The target was a Pseudomonas protein containing the domain of QslA, a LasR-specific antiactivator. Its binding site was a largely helical surface with adjoining loops, and the binder was a nanobody of 116 residues.

Target sequence: MSRRGVCRLAAHDEHPGVEINLPARQQAAFDLGANCAQAWLETPNPGWLWAGMLAERDLLRSEAARRAFDIGFLSRLHQRLRSPGDGGRPSG

Starting nanobody: QLQLVESGGGLVQAGGSMRLSCAASGSVSKANMGWHRQAPGKQRELVAAIFLNTIYYDDSVKGRFTISRDNTKNTVYLQMNSLKVEDTAVYYCARAEFSGGYKRYWGQGTQVTVSS

Structure prediction before any mutation:
């Protein structure tokens, strides 16, 4: 549970963590979304992400939790996309 | 092929406690594991989930229910305290995977009935 007034996306690899403009009480739902995105990104998986994400978000009862899940999912994907053009990891 | 088997349901008085168990035939350590419930005439709803280091609770159960897992026994638990009549439902263990596409598995469900 976040101790700040806002949600946080954890650092991953060479991408720094960031604060997200969502109330801290939504941290758990946000993290579920981010974890889903991470699990998808870690598999050799040519499939469509959105059908699975939508199915999982729809299991959350409240609109606020579904929105936080969505933002968590998209935030993790966005974090992955920002390298190497933003000063990403060195070429090997 | 993956199997989820719930146990521990039954009848309990309001204010009482009950612990549900979900034995999985495969690893639970990296999966999105959860408990859902469906009351008569209602849609199935997520009650609690444990996914990596994240634990989520629906607002209706926060402070009363605790989800946990034992990775060595491939088992997920739901400790339910301060039970209310409104908690009466069939409780389902569930698992979601994203490897090779999206898959979600459900147990058969276990009835929890809270009497006043």
């Amino acid at each position: 549970m976040s101790r700040r007034g806002v949600c946080r996306l954890a650092a991953h690899d060479e991408h720094p963590g960031v604060e997200i403009n969502l109330p801290a009480r939504q941290q758990a739902a946000f993290d579920l979304g981010a974890n889903c995105a991470q699990a998808w990104l870690e598999t050799p998986n040519p499939g469509w992400l959105w059908a699975g994400m939508l199915a999982e978000r729809d299991l959350l009862r409240s609109e606020a939790a579904r929105r936080a899940f969505d933002i968590g999912f998209l935030s993790r994907l966005h974090q992955r996309l920002r390298s190497p053009g933003d000063g990403g990891r060195p070429s090997g | 092929q993956l199997q989820l088997v719930e146990s521990g349901g039954g009848l309990v008085q309001a204010g009482g406690s009950m612990r549900l168990s979900c034995a999985a035939s495969g690893s639970v350590s990296k999966a999105n594991m959860g408990w859902h419930r469906q009351a008569p005439g209602k849609q199935r709803e997520l009650v609690a989930a444990i996914f990596l280091n994240t634990i989520y609770y629906d607002d209706s159960v926060k402070g009363r229910f605790t989800i946990s897992r034992d990775n060595t026994k491939n088992t997920v638990y739901l400790q339910m305290n301060s039970l209310k009549v409104e908690d009466t439902a069939v409780y389902y263990c569930a698992r979601a995977e994203f490897s090779g596409g999206y898959k979600r598995y459900w147990g058969q469900g276990t009835q929890v009935t809270v009497s006043s």

Every structure, and every judgment that binding rose, fell or held, was computed rather than measured. Numbering runs sequentially along each chain and follows no antibody scheme.

In the starting model, the binder's CDR2 loop lay against the target helix bearing Ala28, Leu32 and Asn35. Asn32 of CDR1 and Phe98, Tyr102 and Arg104 of CDR3 met target Glu56, while framework Glu45 paired with target Arg61. All substitutions were in the binder. Each mutant was made from, and compared with, the working design, meaning the best sequence up to that point.

## Mutant 1: Val28 and Arg104

With isoleucine in place of Val28 and tyrosine in place of Arg104, the binder was predicted to bind far less strongly. Val28 had made no lasting contact, whereas Arg104 had formed a salt bridge with target Glu56 and rested on target Leu59. The mutant could not be placed reliably on the target. Losing the charge pair seemed the likelier cause, though neither substitution was isolated.

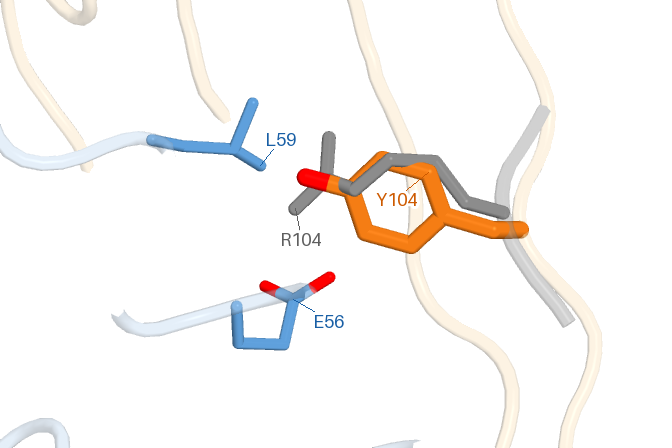
Tyrosine (new, orange) in place of Arg104 (old, gray), laid onto the earlier pose, with target Glu56 and Leu59 (blue). In every panel, a dashed line is a polar contact in that particular model; the text goes by what most predictions agree on, which may be fewer bonds.

## Mutant 2: Phe51

Isoleucine in place of Phe51 came out far worse than the working design in predicted binding. The phenylalanine had covered target Leu32, Asn35 and Cys36, with a backbone hydrogen bond to that asparagine, and no convincing complex emerged without it. Hydrophobicity alone was apparently insufficient, perhaps because a side chain branched near the backbone fitted poorly where a flat ring had lain.

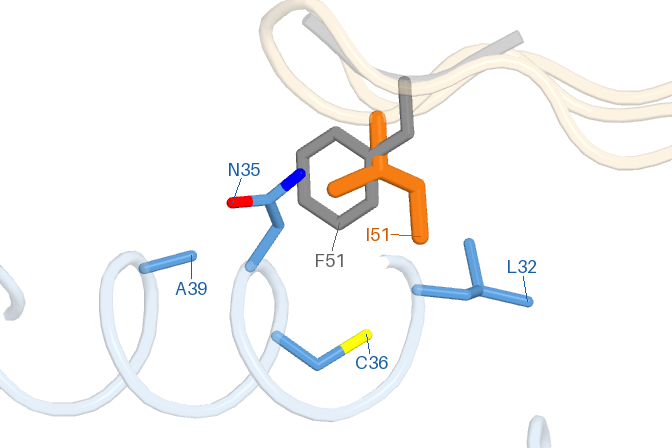
Isoleucine in place of Phe51, with target Leu32, Asn35, Cys36 and Ala39.

## Mutant 3: Glu97 and Gly100

Where aspartate stood in place of Glu97 and glutamate in place of Gly100, computed affinity climbed. Position 97 had no steady target contact before or after, and Glu100 gave up the glycine's glancing touch on target Asn45. The contacts did not explain the gain, although loop shape or the added negative charge might have contributed. Both substitutions entered the working design.

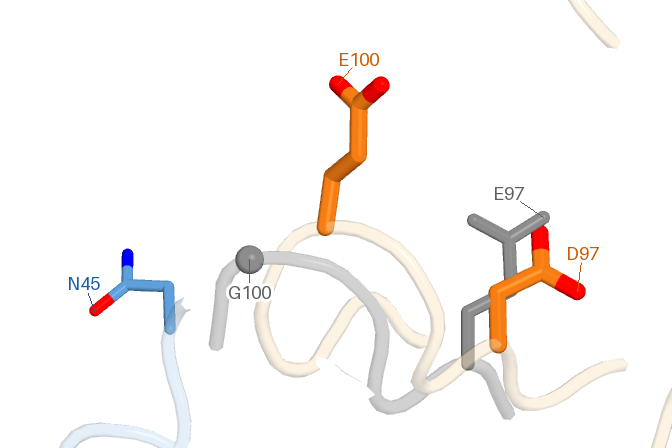
Glutamate in place of Gly100 and aspartate in place of Glu97, with target Asn45.

## Mutant 4: Ala96

When valine was put in place of Ala96, predicted affinity roughly held. Either side chain only grazed target Glu56. Binder Phe98 lost its packing against that glutamate, and binder Arg104 came away from target Leu59, at no evident net cost. The working design kept its alanine.

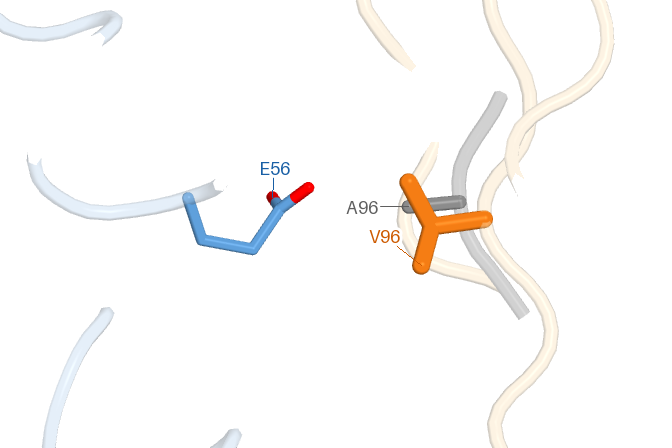
Valine in place of Ala96, with target Glu56.

## Mutant 5: Asn32 and Gly101

The sequence containing tyrosine in place of both Asn32 and Gly101 was predicted to bind more tightly. Binder position 32 exchanged a hydrogen bond to target Glu56 for packing against target Leu32 and Cys36. Tyr101 settled on target Trp48, where the glycine had only brushed target Trp48 and Leu49.

Some packing disappeared elsewhere: binder Phe51, Phe98 and Tyr102 left target Leu32, Ala39 and Ala55, respectively. The new rings presumably buried enough nonpolar surface to compensate, though their separate shares were unknown. Both were carried forward.

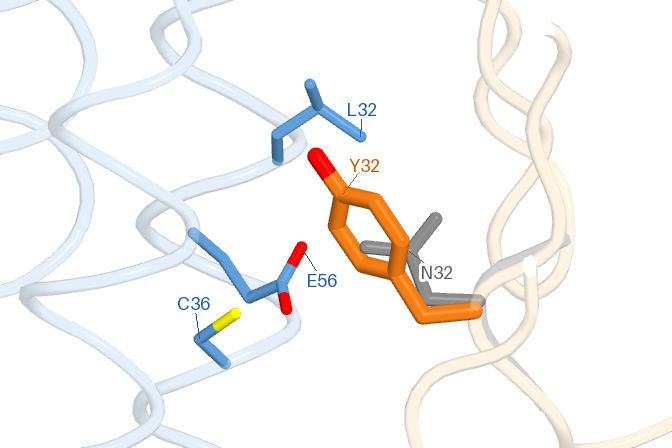
Tyrosine in place of binder Asn32, with target Leu32, Cys36 and Glu56.

## Mutant 6: Ser99 and Tyr102

This mutant had phenylalanine in place of Ser99 and aspartate in place of Tyr102, and its modelled binding was far weaker than the working design's. Position 99 traded a backbone hydrogen bond to target Thr43 for packing on target Ala39. Asp102 lay against target Trp48 and Gly52 but lacked the tyrosine's packing and hydrogen bond with target Glu56, and its charge may have repelled that glutamate. New contacts from binder Tyr32 and Phe98 did not make up the difference.

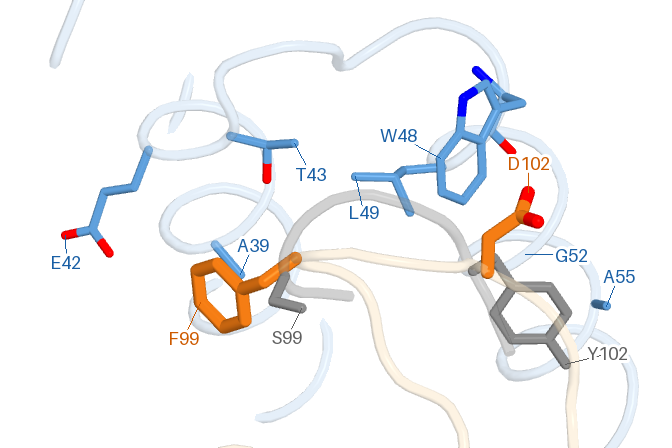
Aspartate in place of Tyr102 and phenylalanine in place of Ser99, with target residues including Ala39, Thr43, Trp48 and Gly52.

## Mutant 7: Thr54

Given methionine in place of Thr54, the binder was expected to bind much less strongly. The threonine had nestled among target Ala28, Asp31 and Leu32 while hydrogen bonding to target Asn35. The mutant had no dependable bound position. Methionine lacks the hydroxyl and was probably too long for so close an approach to the helix.

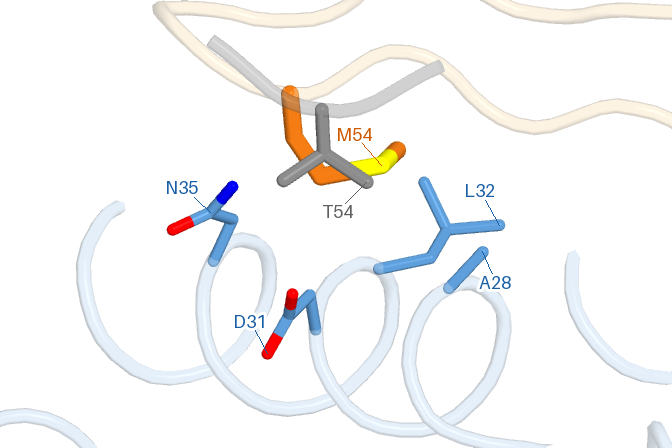
Methionine in place of Thr54, with target Ala28, Asp31, Leu32 and Asn35.

## Mutant 8: Phe51

Set against the working design, histidine in place of Phe51 gave worse predicted binding. It still leaned on target Asn35 but lost the backbone hydrogen bond there and the packing on target Cys36. Binder Leu52 and Phe98 parted from target Asn35 and Met53, respectively. In the framework, Leu46 gained a backbone hydrogen bond with target Leu59, while Arg37 approached the like charge of target Arg61. The smaller, more polar ring seemed to seat the whole binder differently.

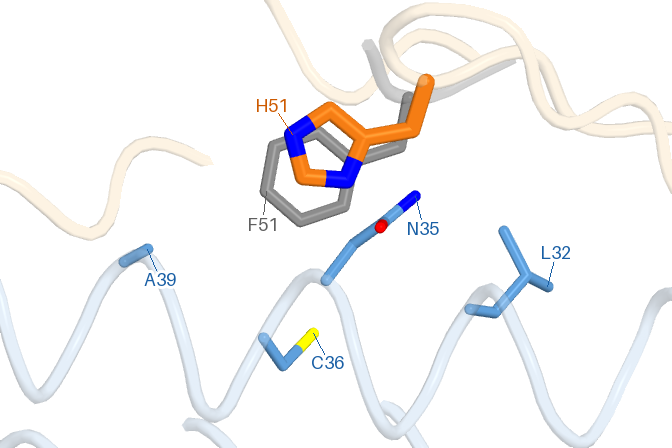
Histidine in place of Phe51, with target Leu32, Asn35, Cys36 and Ala39.

## Mutant 9: Ala96 and Tyr102

With histidine in place of Ala96 and leucine in place of Tyr102, computed affinity dropped steeply. Both original residues had pressed against target Glu56, the tyrosine also hydrogen bonding to it, and the mutant yielded no trustworthy complex. Crowding by histidine, loss of the tyrosine hydroxyl, or both could have been responsible.

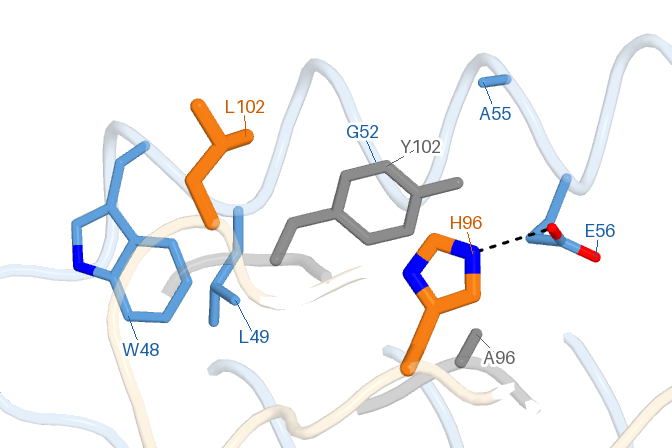
Leucine in place of Tyr102 and histidine in place of Ala96, with target residues including Gly52, Ala55 and Glu56.

## Mutant 10: Tyr32 and Phe51

When arginine went in place of Tyr32 and serine in place of Phe51, predicted affinity fell. Arg32 left target Cys36, but it packed on target Leu32, hydrogen bonded to that residue's backbone and formed a salt bridge with target Glu56. Ser51 kept the backbone hydrogen bond to target Asn35 and none of the ring's packing.

Binder Tyr102 regained target Ala55, while binder Ala96 and Phe98 lost their packing on target Glu56 and Met53, respectively. The added polar bonds apparently could not repay the loss of both rings around target Cys36.

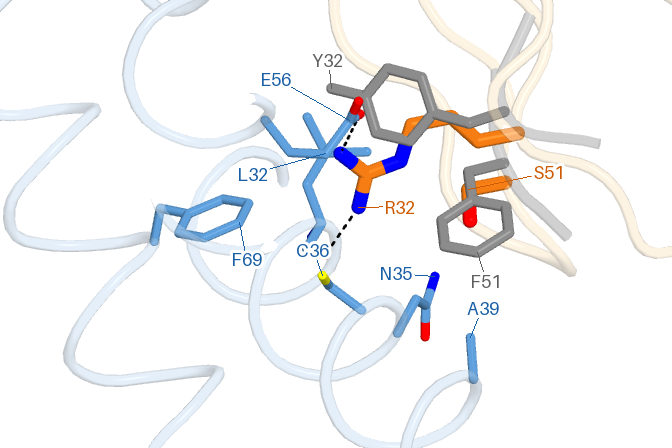
Arginine in place of Tyr32 and serine in place of Phe51, with target residues including Leu32, Asn35, Cys36 and Glu56.

## Mutant 11: Ala96 and Phe98

The sequence with leucine in place of Ala96 and methionine in place of Phe98 was modelled as binding far more loosely. Phe98 had reached among target Cys36, Leu49, Met53 and Glu56, with a backbone hydrogen bond to target Thr43, and Ala96 had sat against the same glutamate. No reliable arrangement was found for the mutant. Flexible methionine may have filled the ring's space poorly, or leucine may have been too large.

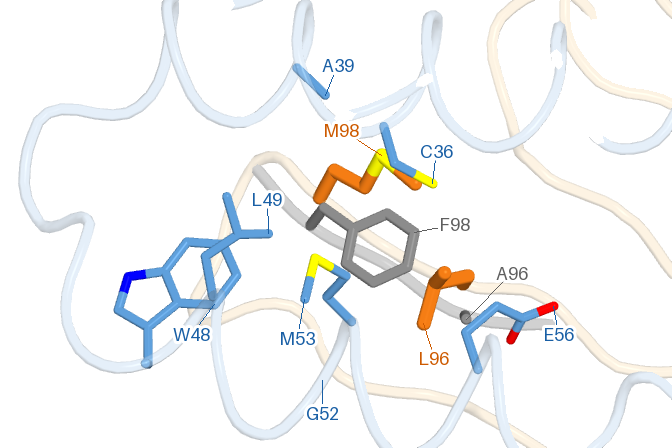
Methionine in place of Phe98 and leucine in place of Ala96, with target residues including Cys36, Leu49, Met53 and Glu56.

## Mutant 12: Ala96

Here valine in place of Ala96 was assessed again, and its predicted binding was weaker than the working design's. Valine packed on target Glu56 as alanine had. Binder Phe98 shifted from that glutamate to target Ala39, and binder Arg37 drew near the like-charged target Arg61.

The same substitution had been about neutral before binder Tyr32 and Tyr101 arrived, when position 96 scarcely reached the target. A closer fit had plausibly left less room for the extra methyl groups.

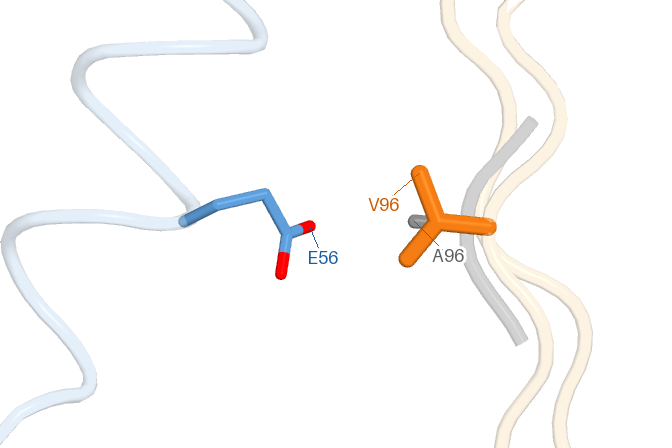
Valine in place of Ala96, with target Glu56.

## Mutant 13: Tyr32 and Arg104

With methionine in place of Tyr32 and threonine in place of Arg104, the binder was predicted to hold the target far less strongly. The substitutions removed both the ring on target Leu32 and Cys36 and the salt bridge to target Glu56, which a short, neutral threonine could not reproduce. The mutant's placement was uncertain, and the two losses could not be weighed separately.

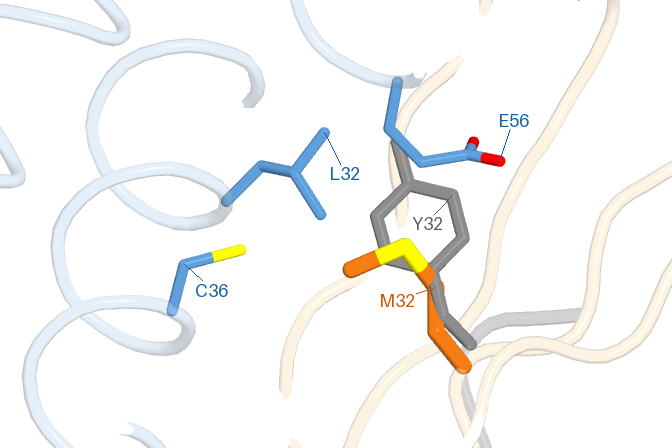
Methionine in place of binder Tyr32, with target Leu32, Cys36 and Glu56.

## Mutant 14: Ser99 and Tyr102

Isoleucine in place of Ser99 with phenylalanine in place of Tyr102 fared far worse than the working design in computed binding. Ile99 only skimmed target Thr43, where serine had made a backbone hydrogen bond. Phe102 covered target Gly52, Ala55 and Glu56 but could not hydrogen bond to the glutamate, against which binder Tyr32 now also packed. With packing largely intact, suspicion fell on one or both missing hydrogen bonds.

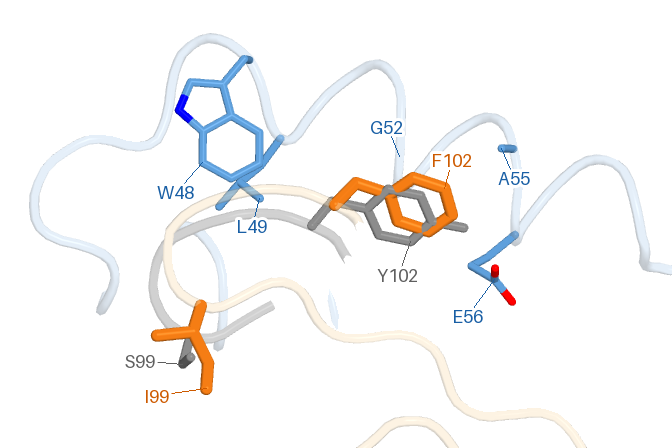
Phenylalanine in place of Tyr102 and isoleucine in place of Ser99, with target residues including Gly52, Ala55 and Glu56.

## Mutant 15: Asp58 and Arg104

Where asparagine stood in place of Asp58 and tyrosine in place of Arg104, predicted affinity fell sharply. Asp58 had formed a salt bridge with target Arg61, and Arg104 another with target Glu56. Both replacements were neutral, and no credible complex was obtained. The lost charge pairing was a likely cause, though its division between the two positions remained open.

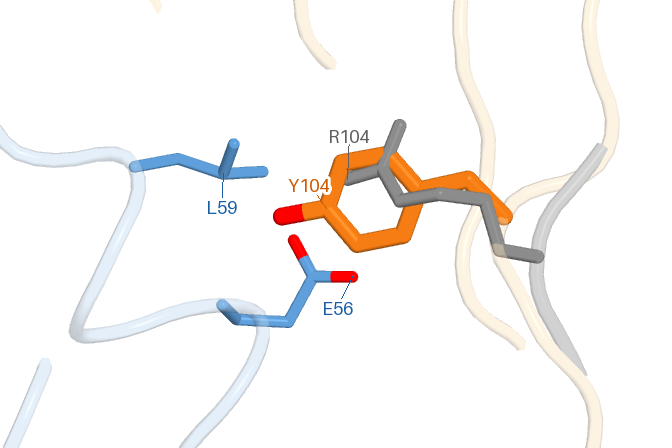
Tyrosine in place of Arg104, laid onto the earlier pose, with target Glu56 and Leu59.

## Mutant 16: Tyr32 and Tyr101

Putting threonine in place of Tyr32 and tryptophan in place of Tyr101 greatly lowered modelled affinity. Thr32 lost the packing on target Leu32 and Cys36 and only just reached target Glu56. Trp101, despite its size, merely brushed target Trp48, on which tyrosine had rested. Packing also lapsed between binder Glu45, Thr54 and Ala96 and target Arg61, Ala28 and Glu56, respectively, suggesting a general loosening.

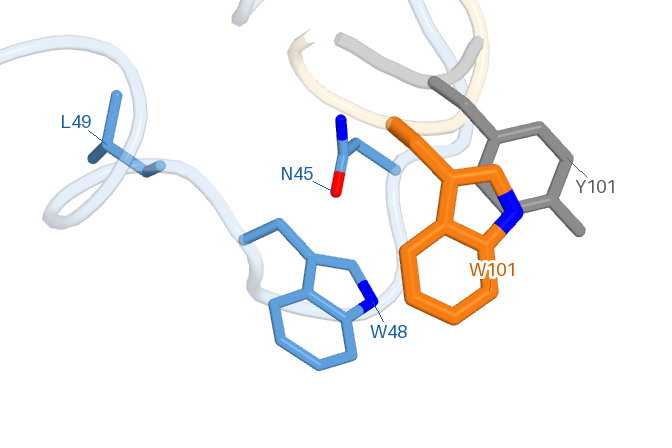
Tryptophan in place of Tyr101, with target Asn45, Trp48 and Leu49.

## Mutant 17: Ile55

The sequence containing glutamate in place of Ile55 was predicted to bind more tightly. Both side chains made only marginal contact with target Ala28, but binder Leu46 gained packing on target Leu60. A charged residue may have suited a position largely outside the interface, though the local contacts offered no clear explanation. Glu55 joined the working design.

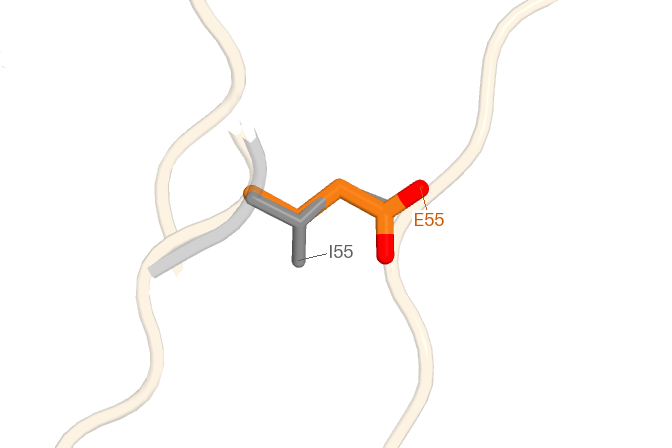
Glutamate in place of Ile55, with no target residue near enough to be drawn.

## Mutant 18: Phe51 and Arg104

This mutant carried tyrosine in place of Phe51 and isoleucine in place of Arg104, and its computed binding was far weaker than the working design's. It could not be positioned with confidence. Isoleucine removed the salt bridge to target Glu56, while tyrosine added a hydroxyl to the ring that had lain on target Asn35 and Cys36. The result resembled the other losses of Arg104, so it said little about Tyr51 alone.

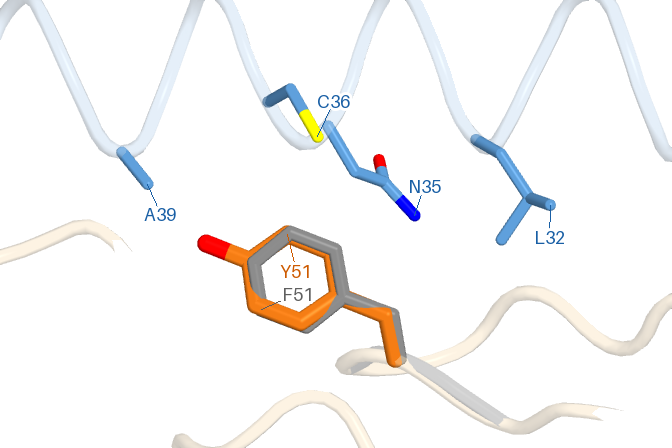
Tyrosine in place of Phe51, laid onto the earlier pose, with target Leu32, Asn35, Cys36 and Ala39.

## Mutant 19: Tyr102

Given phenylalanine in place of Tyr102, the binder was expected to bind far less strongly. The tyrosine had lain across target Gly52, Ala55 and Glu56 and hydrogen bonded to the glutamate, whereas the mutant found no well-defined bound position. Only the hydroxyl had been removed, which pointed to that hydrogen bond as an important anchor.

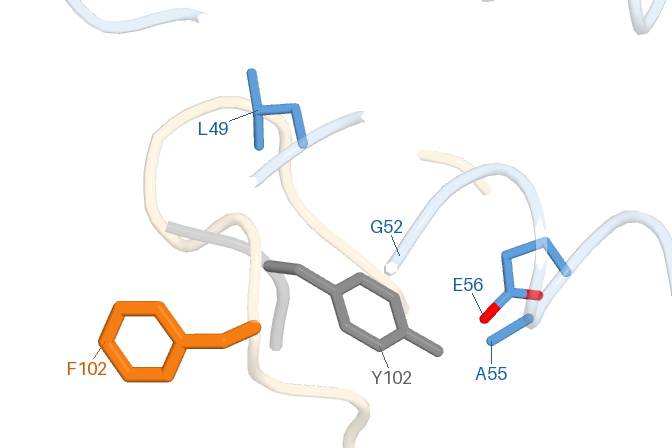
Phenylalanine in place of Tyr102, laid onto the earlier pose, with target Leu49, Gly52, Ala55 and Glu56.

## The resulting design

Mutant 17 was the best design overall, with a confidently modelled interface and far better predicted binding than the start. It carried tyrosine in place of Asn32 and Gly101, glutamate in place of Ile55 and Gly100, and aspartate in place of Glu97.

Final sequence: QLQLVESGGGLVQAGGSMRLSCAASGSVSKAYMGWHRQAPGKQRELVAAIFLNTEYYDDSVKGRFTISRDNTKNTVYLQMNSLKVEDTAVYYCARADFSEYYKRYWGQGTQVTVSS

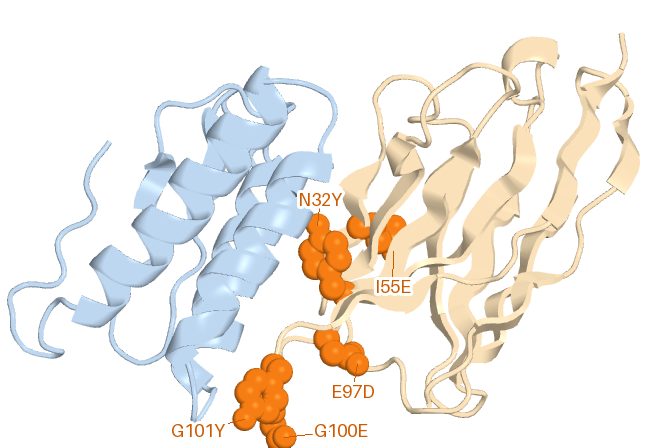
The final complex, with the target pale blue, the binder pale orange and the side chains that differ from the start as orange spheres.

## What the target wanted

The predictions favored meeting target Glu56 with both a hydrogen bond donor and a positive charge, supplied by binder Tyr102 and Arg104. The case for the tyrosine hydroxyl was direct. Every mutant lacking Arg104 also fared far worse, although each carried a second substitution.

Along the helix bearing target Leu32, Asn35 and Cys36, they favored aromatic rings at binder positions 32 and 51 and a small, hydrogen bonding threonine at 54. Binder Phe98 linked that helix to target Leu49 and Met53, and tyrosine at 101 was favored together with Tyr32. Binder Tyr56 and Leu46 covered nonpolar surface around target Leu60, and binder Glu45 and Asp58 paired with target Arg61, though none of these was tested alone.

The changes to avoid, on these predictions, were replacing binder Phe51 or Thr54, enlarging Ala96 once it sat against the target, and removing the hydroxyl at 102 or the charge at 104. Predicted gains came from adding the pair of tyrosines and from acidic substitutions at the margins, with that core preserved.